# Reworking an antibody Fv against an OsmC family peroxiredoxin

Target, an OsmC family peroxiredoxin from Actinomycetes: MSVKPLKVTVTGTSESPTKLAVSVRDFSFVIDEPAMFGGEDAGPNPVEYALASLAGCMNVVIHLVAKEQGVDLRSLRLTVQGELDPSRLMALPTENRAGFEGIELIAEFDSDASTEDLDEVLRLAGLRCPVSDNLGNATPVVVRLAAPAELEETLAAV

Starting antibody Fv, heavy and light chains: VH: QVQLEQSGAEVKKPGSSVKVSCKASGPISKSYHISWVRQAPGQGLEWMGRIDPKNGEANYAQKFQGRVTFTADKSTATSYMELRSLKSEDTAVYYCARTEKYEDLYVMLVWGLGTTVTVSS VL: DIVMTQSPLSLPVIPGEPASISCRSSQSLLKGKTNNYLDWYLQKPGQSPQLLIYLAAIRFSGVPDRFSGSGSGTDFTLTISRVEAEDVGVYYCLQNLPNYPPTFGGGTKLEIK

A model of the two together, with the target as the first chain:
């Protein structure tokens, strides 16, 4: 029995230079920028969603690992944070990369388990989390224009 | 387009108080504050403090601590600055500014037109 | 309080020429590795102040690209690559380092010769 790759698709329609209406399955939400970054503050911004995706993925994997290890979690609170230099985005001189220099996830457990057991849960969860893996390792990103056939499908809807 | 409408000019005697209003209209971000800045005739800008209208928490510059009070009325989108025990050196234009907050960054993006307060006997 | 010192106090320029305005703080405005908490404002004659630059170098939306900010730590510069008549006014730097009350520089009056 072979496992087929899981395909995940997210689509977005631009509503302004900063505002993107996003659809995934039956869900919709808005990505925007705060007013100081030229947006309408209609939703979290792109880098906030990147950190939120890590928090969400780690929440799932932490609970999976905790169950496998016999660790009972009454509650879990996650904080994810990072620092970035916006200069490259703004086409300003910098020696720093465009993205976060580093990302930290801080977990607060309500559990009777020892610190050592909770640390092991976090370590294993970090190794198994797809989003943690994408953020911690180089992942090829291909950016291209839509092919003519793809454009015809989109324009027919206009 | 956010706009800030300030109350009209005031002439006050030394020892009295003044209360300047600042009403916000248009789209309001979820993470804003109102800052108060004054400018005496022929002089520079002086930050007085800011208030978070959501919870009423205010921070005041040391110079004004004890003499100034900021308040906010969420139902009318109006913030107030009251300066007490007025002196002639309090003669100035008083600006309110909608201040956007992102993490620990505060930036005064939209300014009112100013309210002239003249203190003279 | 953090003291902000601007120079020059008055800057006469010829339209089309560059201009530079200096701002110096009594302590470092750098937090973390990259963020300098220094903003620049312009007050045109008879008008309220308007934001030009925040975080030392980031132009606010709609500000012409002839305006640029630079510097780090305690020394900052606002540069106008080619002064236009509409740039006349008083320029203020502002520090807003977290946990300190914001303070303005004394201002630099840009005027046409």
């Amino acid at each position: 029995m072979s496992v087929k790759p899981l395909k995940v698709t997210v689509t977005g329609t631009s509503e302004s230079p900063t505002k993107l209406a996003v659809s995934v399955r039956d869900f919709s939400f808005v990505i925007d920028e705060p007013a100081m970054f030229g947006g309408e503050d209609a939703g979290p911004n792109p880098v906030e969603y990147a950190l939120a995706s890590l928090a969400g993925c780690m929440n799932v994997v932490i609970h999976l690992v905790a169950k496998e290890q016999g660790v009972d979690l009454r509650s879990l609170r996650l904080t994810v944070q990072g620092e970035l230099d916006p200069s490259r985005l703004m086409a300003l001189p910098t020696e720093n990369r465009a993205g976060f220099e580093g990302i930290e996830l801080i977990a607060e457990f309500d559990s009777d388990a020892s610190t050592e057991d909770l640390d092991e849960v976090l370590r294993l969860a970090g190794l198994r989390c797809p989003v943690s893996d994408n953020l911690g390792n180089a992942t090829p990103v291909v950016v291209r224009l839509a092919a003519p056939a793809e454009l015809e499908e989109t324009l027919a809807a206009v | 387009q956010v706009q800030l409408e300030q109350s009209g000019a005031e002439v006050k005697k030394p020892g009295s108080s003044v209360k300047v209003s600042c009403k916000a209209s248009g789209p309001i971000s979820k993470s804003y504050h109102i800052s108060w800045v004054r400018q005496a005739p022929g002089q520079g800008l002086e930050w007085m403090g800011r208030i978070d209208p959501k919870n009423g928490e205010a921070n005041y510059a040391q110079k004004f601590q004890g003499r100034v009070t900021f308040t906010a009325d969420k139902s009318t989108a109006t913030s107030y600055m009251e300066l007490r025990s007025l002196k002639s050196e309090d003669t100035a234009v008083y600006y309110c500014a909608r201040t956007e907050k992102y993490e620990d960054l505060y930036v005064m993006l939209v300014w009112g037109l100013g309210t002239t307060v003249t203190v003279s006997s | 309080d953090i003291v902000m010192t601007q120079s020059p106090l008055s800057l006469p320029v010829i339209p089309g020429e560059p201009a530079s305005i200096s701002c110096r703080s009594s302590q470092s405005l750098l937090k973390g590795k990259t963020n300098n908490y220094l903003d620049w404002y312009l007050q045109k004659p008879g008008q309220s102040p308007q934001l030009l630059i925040y975080l030392a170098a980031i132009r606010f939306s709609g500000v012409p690209d002839r305006f640029s900010g630079s510097g780090s730590g305690t020394d900052f510069t606002l540069t106008i690559s080619r002064v236009e008549a509409e740039d006349v006014g008083v320029y203020y730097c502002l520090q807003n380092l977290p946990n300190y009350p914001p303070t303005f520089g004394g201002g630099t009056k840009l005027e046409i010769k």

Residues are counted straight along each chain shown, not by an antibody numbering scheme. The structures and the binding effects described here are all computed; they are plausible, but nobody has measured them.

The starting Fv sits on a target loop running from Pro34 to Asp41, with Asn45 and Glu48 just beyond it and a second patch at Asp85, Pro86 and Met90. This surface mixes greasy side chains, such as Met36 and Phe37, with several acids. The heavy chain covers most of the first loop: Tyr102, in CDR-H3, lies against Pro34, Met36, Phe37 and Glu48 and hydrogen-bonds to Asn45 and Glu48. Around it, heavy Glu100, Leu105, Val107 and Leu109 touch Ala35, Met36 or both, while heavy Ser29 and Lys30, in CDR-H1, meet Asp41. The light chain adds Tyr54 and Phe60 near Met36, Thr34 at Asp85, and Ile58 against Pro86 and Met90.

Each step below alters the incumbent, the best design so far. A change is carried forward only if the computed binding improves.

## Step 1: light F60Y

Does a hydroxyl group help at the edge of the Met36 contact? Light Phe60, in CDR-L2, rests against target Met36, and the change to Tyr keeps the ring while adding a polar group.

Computed binding stays level, so the incumbent keeps Phe60. Tyr60 makes only light contact with Ala35 and Met36. The added polarity probably gains little beside a greasy methionine.

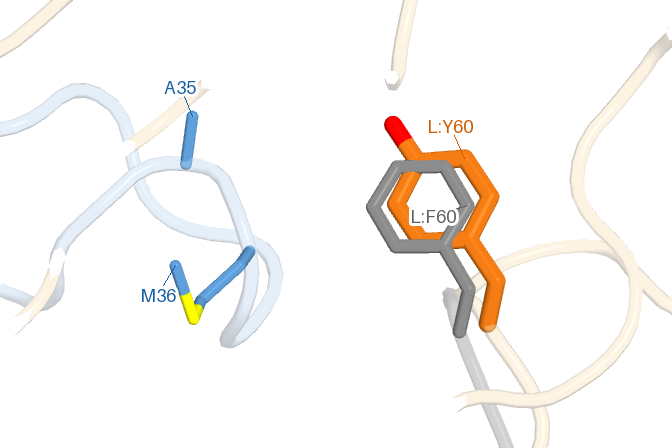
Close-up of light F60Y with target residues Ala35 and Met36; the old side chain is gray, the new one orange and the target's residues blue. These views use one predicted model apiece and draw its polar contacts as dashes; a bond that most other predictions lack is treated as absent in the text.

## Step 2: heavy Y102W

Can a larger aromatic ring stand in for heavy Tyr102? In the incumbent this residue combines broad contact, across Pro34, Met36, Phe37 and Glu48, with hydrogen bonds to Asn45 and Glu48.

Computed binding goes down, and Tyr102 stays. Trp102 still lies against Met36 and Phe37, but its contacts with Pro34 and Glu48 and both hydrogen bonds are gone. Aromatic bulk alone does not seem to replace a ring that also carries a hydroxyl.

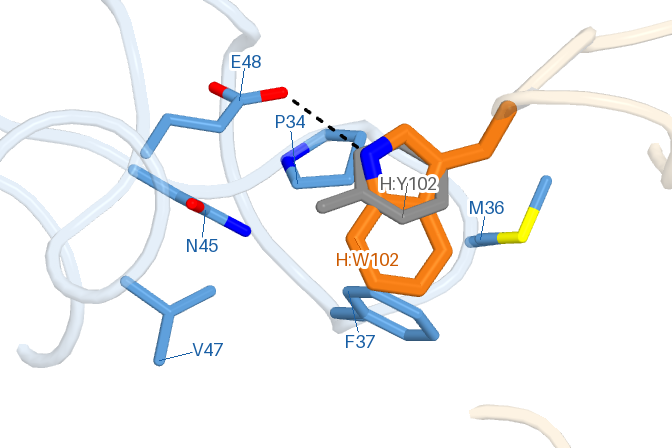
Close-up of heavy Y102W with target residues Pro34, Met36, Phe37, Asn45, Val47 and Glu48.

## Step 3: light G32N

What if a residue with no side chain gains a polar one? Light Gly32, in CDR-L1, just grazes target Glu83, and Asn could reach further.

Computed binding is unchanged, and Gly32 remains. Asn32 does form a hydrogen bond to Glu83 and sits against it, yet the prediction shows no benefit. One possibility is that the new bond merely repays the cost of taking two polar groups out of water.

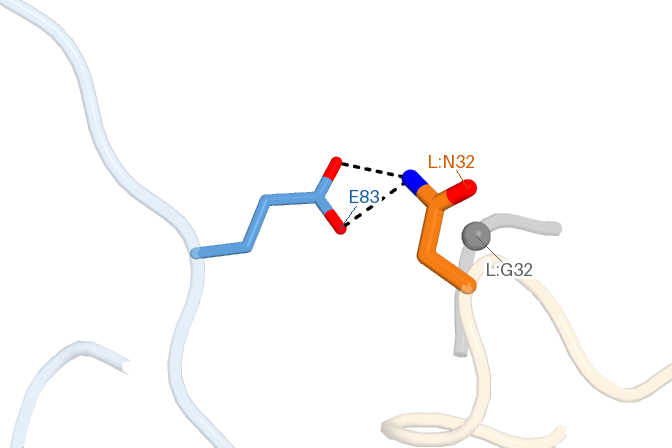
Close-up of light G32N with target residue Glu83.

## Step 4: heavy Y102M

Would a flexible, greasy side chain suit the Met36 and Phe37 surface better than Tyr? This change returns to heavy Tyr102, whose contacts in the incumbent are those described in step 2.

Computed binding goes down by a large margin, and Tyr102 stays. The model no longer places the Fv reliably, so no new contacts can be read. Met has neither a ring nor a hydroxyl, which may be why it cannot do Tyr's double job.

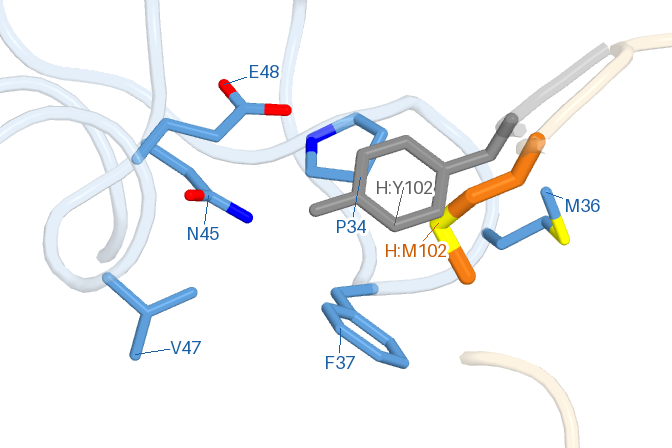
Close-up of heavy Y102M with target residues Pro34, Met36, Phe37, Asn45, Val47 and Glu48.

## Step 5: heavy Y102R

The target has acids nearby, so could a positive charge at heavy 102 exploit them? Arg would replace the same Tyr, with its ring contacts and its hydrogen bonds to Asn45 and Glu48.

Again computed binding goes down steeply, and the incumbent is kept. No trustworthy placement emerges. A likely reason is that a charged side chain fits poorly against Pro34, Met36 and Phe37, even with Glu48 close by.

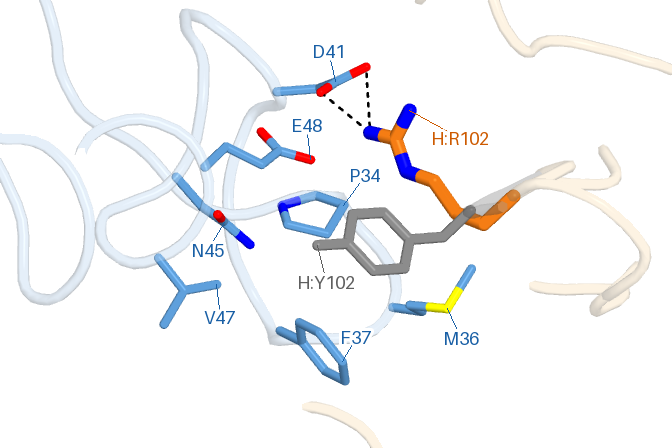
Close-up of heavy Y102R with target residues Pro34, Met36, Phe37, Asp41, Asn45, Val47 and Glu48.

## Step 6: heavy S29T / light Y54W / light A57Y

Do three bulkier side chains add up to a better grip? Heavy Ser29 sits against Asp41. Light Tyr54, a framework residue, hydrogen-bonds to the backbone of Met36 and covers Phe37, while light Ala57, in CDR-L2, only brushes Leu92.

Computed binding holds steady, and none of the three is adopted. Thr29 keeps the Asp41 contact, Trp54 covers Met36 and Phe37 without the hydrogen bond, and Tyr57 reaches Leu92 no better than Ala did. Elsewhere, heavy Tyr102 loses Phe37 and heavy Leu105 loses Met36, so gains and losses may cancel.

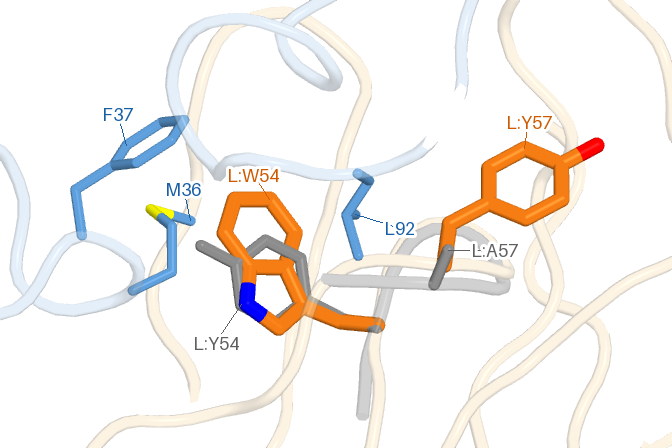
Close-up of light Y54W and light A57Y with target residues Met36, Phe37 and Leu92.

## Step 7: heavy S29G / heavy E100M / light R59W

What follows from trimming one contact and making two other positions greasier? Heavy Ser29 touches Asp41, heavy Glu100 touches Ala35, and light Arg59 has no lasting contact with the target.

Computed binding goes far down, and the incumbent stands. The model offers no dependable placement, so the contacts cannot explain the fall, and the three changes cannot be told apart.

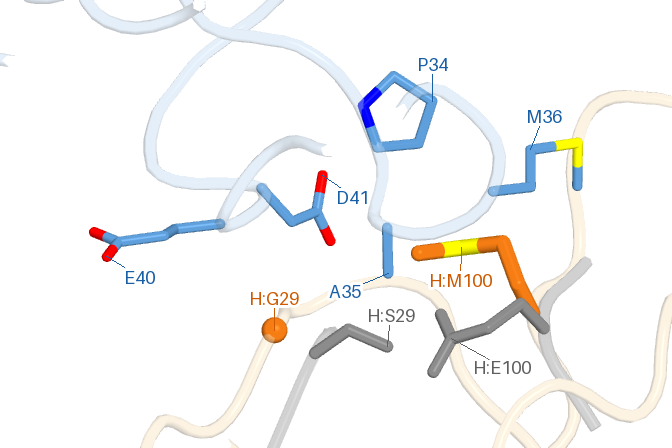
Close-up of heavy E100M and heavy S29G with target residues Pro34, Ala35, Met36, Glu40 and Asp41.

## Step 8: heavy S29N / heavy S31A / light T34V

Can polar groups be shuffled around the acids without harm? Heavy Ser29 sits against Asp41, heavy Ser31 merely grazes it, and light Thr34, in CDR-L1, lies on Asp85.

Computed binding comes out about even, so all three old residues stay. Asn29 lightly touches Glu40 and Asp41, Ala31 has no steady contact, and Val34 covers Glu83 as well as Asp85. The wider reach at light 34 may offset the weaker contact in the heavy chain.

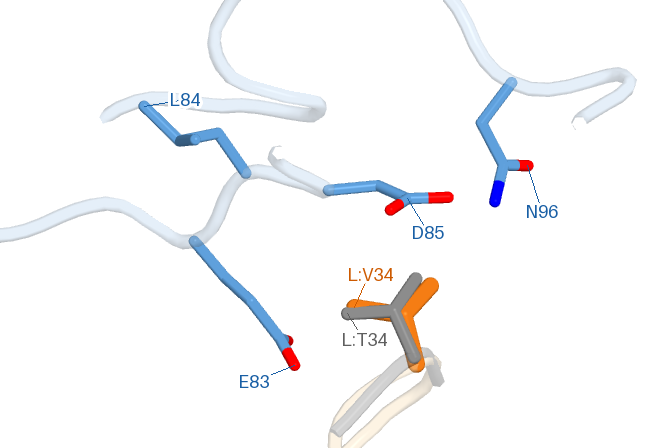
Close-up of light T34V with target residues Glu83, Leu84, Asp85 and Asn96.

## Step 9: light T34F

Does a full aromatic ring at light 34 do something different? The incumbent's Thr34 contacts only Asp85, and this time it is changed alone.

Computed binding goes up, and Phe34 joins the incumbent. It spreads over Glu83, Leu84, Asp85, Asn96 and Glu101, and its backbone hydrogen-bonds to Glu83. Heavy Ser31 also gains a hydrogen bond to Asp41. The large ring probably helps by burying more of this patch.

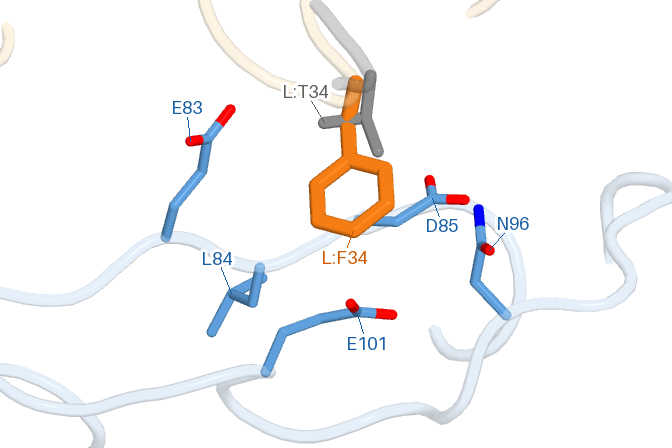
Close-up of light T34F with target residues Glu83, Leu84, Asp85, Asn96 and Glu101.

## Step 10: heavy K30R / heavy L105P / light Y54K

How much disturbance can the Met36 contacts absorb? In the new incumbent, heavy Lys30 only skims Asp41 and heavy Leu105 rests on Met36. Light Tyr54 covers Met36 and Phe37 and hydrogen-bonds to the backbone of Met36.

Computed binding goes down sharply, and nothing is carried forward. The placement is unreliable. Proline's stiff backbone in CDR-H3 and a charge against greasy residues are both plausible culprits, but the step does not separate them.

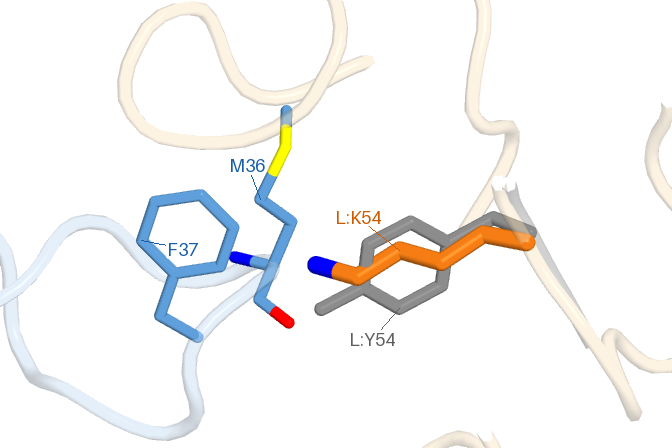
Close-up of light Y54K, with the variant laid onto the earlier design's pose, and target residues Met36 and Phe37.

## Step 11: heavy K30P / heavy E100D / light I58L

Can small adjustments in three loops work together? Heavy Lys30 skims Asp41. Heavy Glu100 touches Ala35 but brings its negative charge near that of Asp41, and light Ile58 sits on Pro86.

Computed binding goes up, and all three changes enter the incumbent. Pro30 rests against Asp41, and Leu58 reaches both Pro86 and Met90. Asp100 touches Ala35 and Met36 and its side chain hydrogen-bonds to their backbones, though it is still near Asp41. Those new bonds are a likely contributor, but the credit belongs to the group.

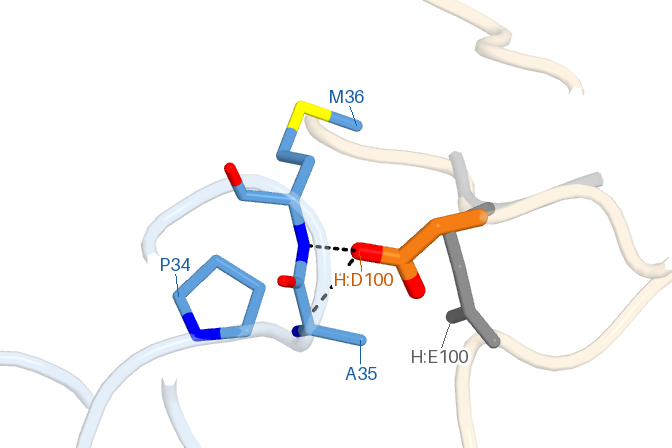
Close-up of heavy E100D with target residues Pro34, Ala35 and Met36.

## Step 12: heavy S29T / heavy P30R / heavy L105I

Is there more to find in CDR-H1 and CDR-H3? Heavy Ser29 now both touches and hydrogen-bonds to Asp41, Pro30 rests against the same acid, and heavy Leu105 covers Met36.

Computed binding goes up again, and all three changes are kept. Yet the listed contacts do not explain it: Thr29 touches Asp41 without the hydrogen bond, Arg30 only grazes it, Ile105 covers Met36 as Leu did, and light Phe34 loses its backbone bond to Glu83. One relief is that heavy Asp100 no longer crowds Asp41, its fellow acid.

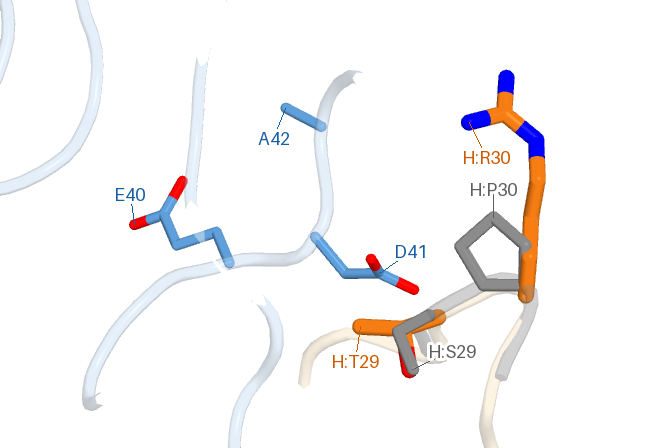
Close-up of heavy S29T and heavy P30R with target residues Glu40, Asp41 and Ala42.

## Step 13: heavy R30T / light F34E / light Y54W

What if light 34 becomes acidic while two other contacts shift? Heavy Arg30 grazes Asp41, and light Phe34 spans Glu83, Leu84, Asp85, Asn96 and Glu101. Light Tyr54 covers Met36 and Phe37 and bonds to the backbone of Met36.

Computed binding goes a long way down, and the incumbent is unchanged. Glu34 hydrogen-bonds to Asn96 but faces Asp85, acid against acid, which is the likeliest trouble. Thr30 has no steady contact, Trp54 keeps its packing but not its bond, and heavy Asp100 loses its bonds to Ala35 and Met36. The changes came together, so the blame stays shared.

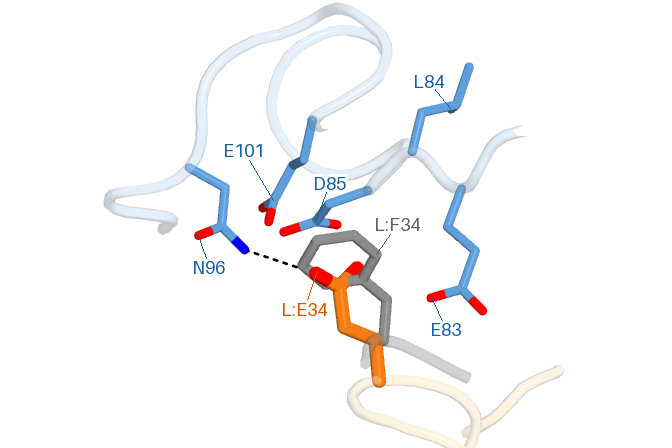
Close-up of light F34E with target residues Glu83, Leu84, Asp85, Asn96 and Glu101.

## Step 14: heavy T29P / light G32Q / light Y54L

Can the edges of the interface be rebuilt with different chemistry? Heavy Thr29 sits against Asp41, light Gly32 skims Glu83, and light Tyr54 has the same contacts as in step 13.

Computed binding shows no real movement, so the old residues stay. Pro29 only grazes Asp41, Gln32 lies against Glu83, and Leu54 still covers Met36 and Phe37 without the hydrogen bond. Light Phe60 regains Met36, while heavy Ser31 loses its bond to Asp41 and heavy Asp100 loses Ala35. These exchanges may roughly balance.

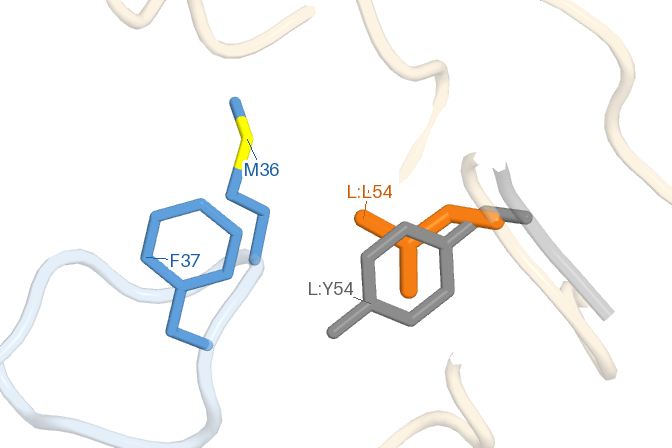
Close-up of light Y54L with target residues Met36 and Phe37.

## The design that emerges

The overall best is the incumbent from step 12. It differs from the start by heavy S29T / K30R / E100D / L105I and light T34F / I58L, and its computed binding is far above the starting design's.

Final antibody Fv, heavy and light chains: VH: QVQLEQSGAEVKKPGSSVKVSCKASGPITRSYHISWVRQAPGQGLEWMGRIDPKNGEANYAQKFQGRVTFTADKSTATSYMELRSLKSEDTAVYYCARTDKYEDIYVMLVWGLGTTVTVSS VL: DIVMTQSPLSLPVIPGEPASISCRSSQSLLKGKFNNYLDWYLQKPGQSPQLLIYLAALRFSGVPDRFSGSGSGTDFTLTISRVEAEDVGVYYCLQNLPNYPPTFGGGTKLEIK

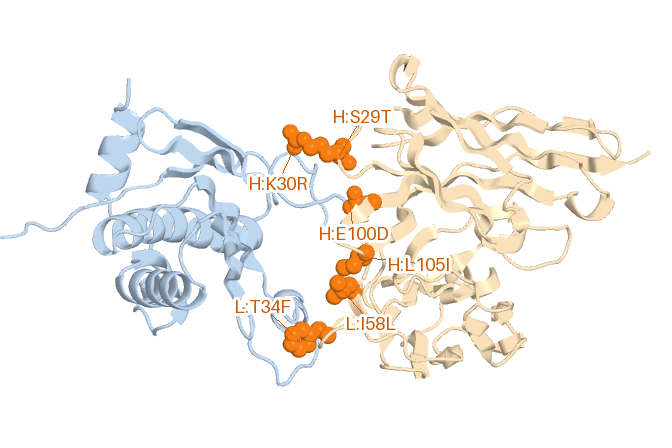
The whole final complex, with the target pale blue, the binder pale orange, and the side chains that differ from the start shown as orange spheres.

## What this target wants from a binder

The predictions favor a tyrosine at heavy 102 most clearly. Trp, Met and Arg each fail there on their own, so the site seems to want a ring and a polar group together, for Met36 and Phe37 on one side and Asn45 and Glu48 on the other.

At light 34 they favor a large aromatic. Phe, tested alone, improves on Thr; Val, in a group, makes no difference; Glu appears in a group that falls badly. An acid is best avoided here, among Glu83, Asp85 and Glu101.

Heavy 100 appears to suit a short acid that can bond to the backbone of Ala35 and Met36, though Asp was only tested in company. Heavy 105 and light 58 accept branched greasy residues, Ile and Leu respectively, against Met36 and Pro86. Proline at 105 is a risk, but unproven as the cause of a failure.

Light 54 needs cover for Met36 and Phe37 more than it needs its hydrogen bond, since Trp and Leu each appear in a group that holds level. Lys there is suspect, again only from a group. Heavy 29 is forgiving, and heavy 30 gives no clear rule, as both Pro and Arg appear in improved groups. Extra polar reach toward Glu83 from light 32 brings no predicted gain, so effort is better spent on the greasy loop and the light 34 patch.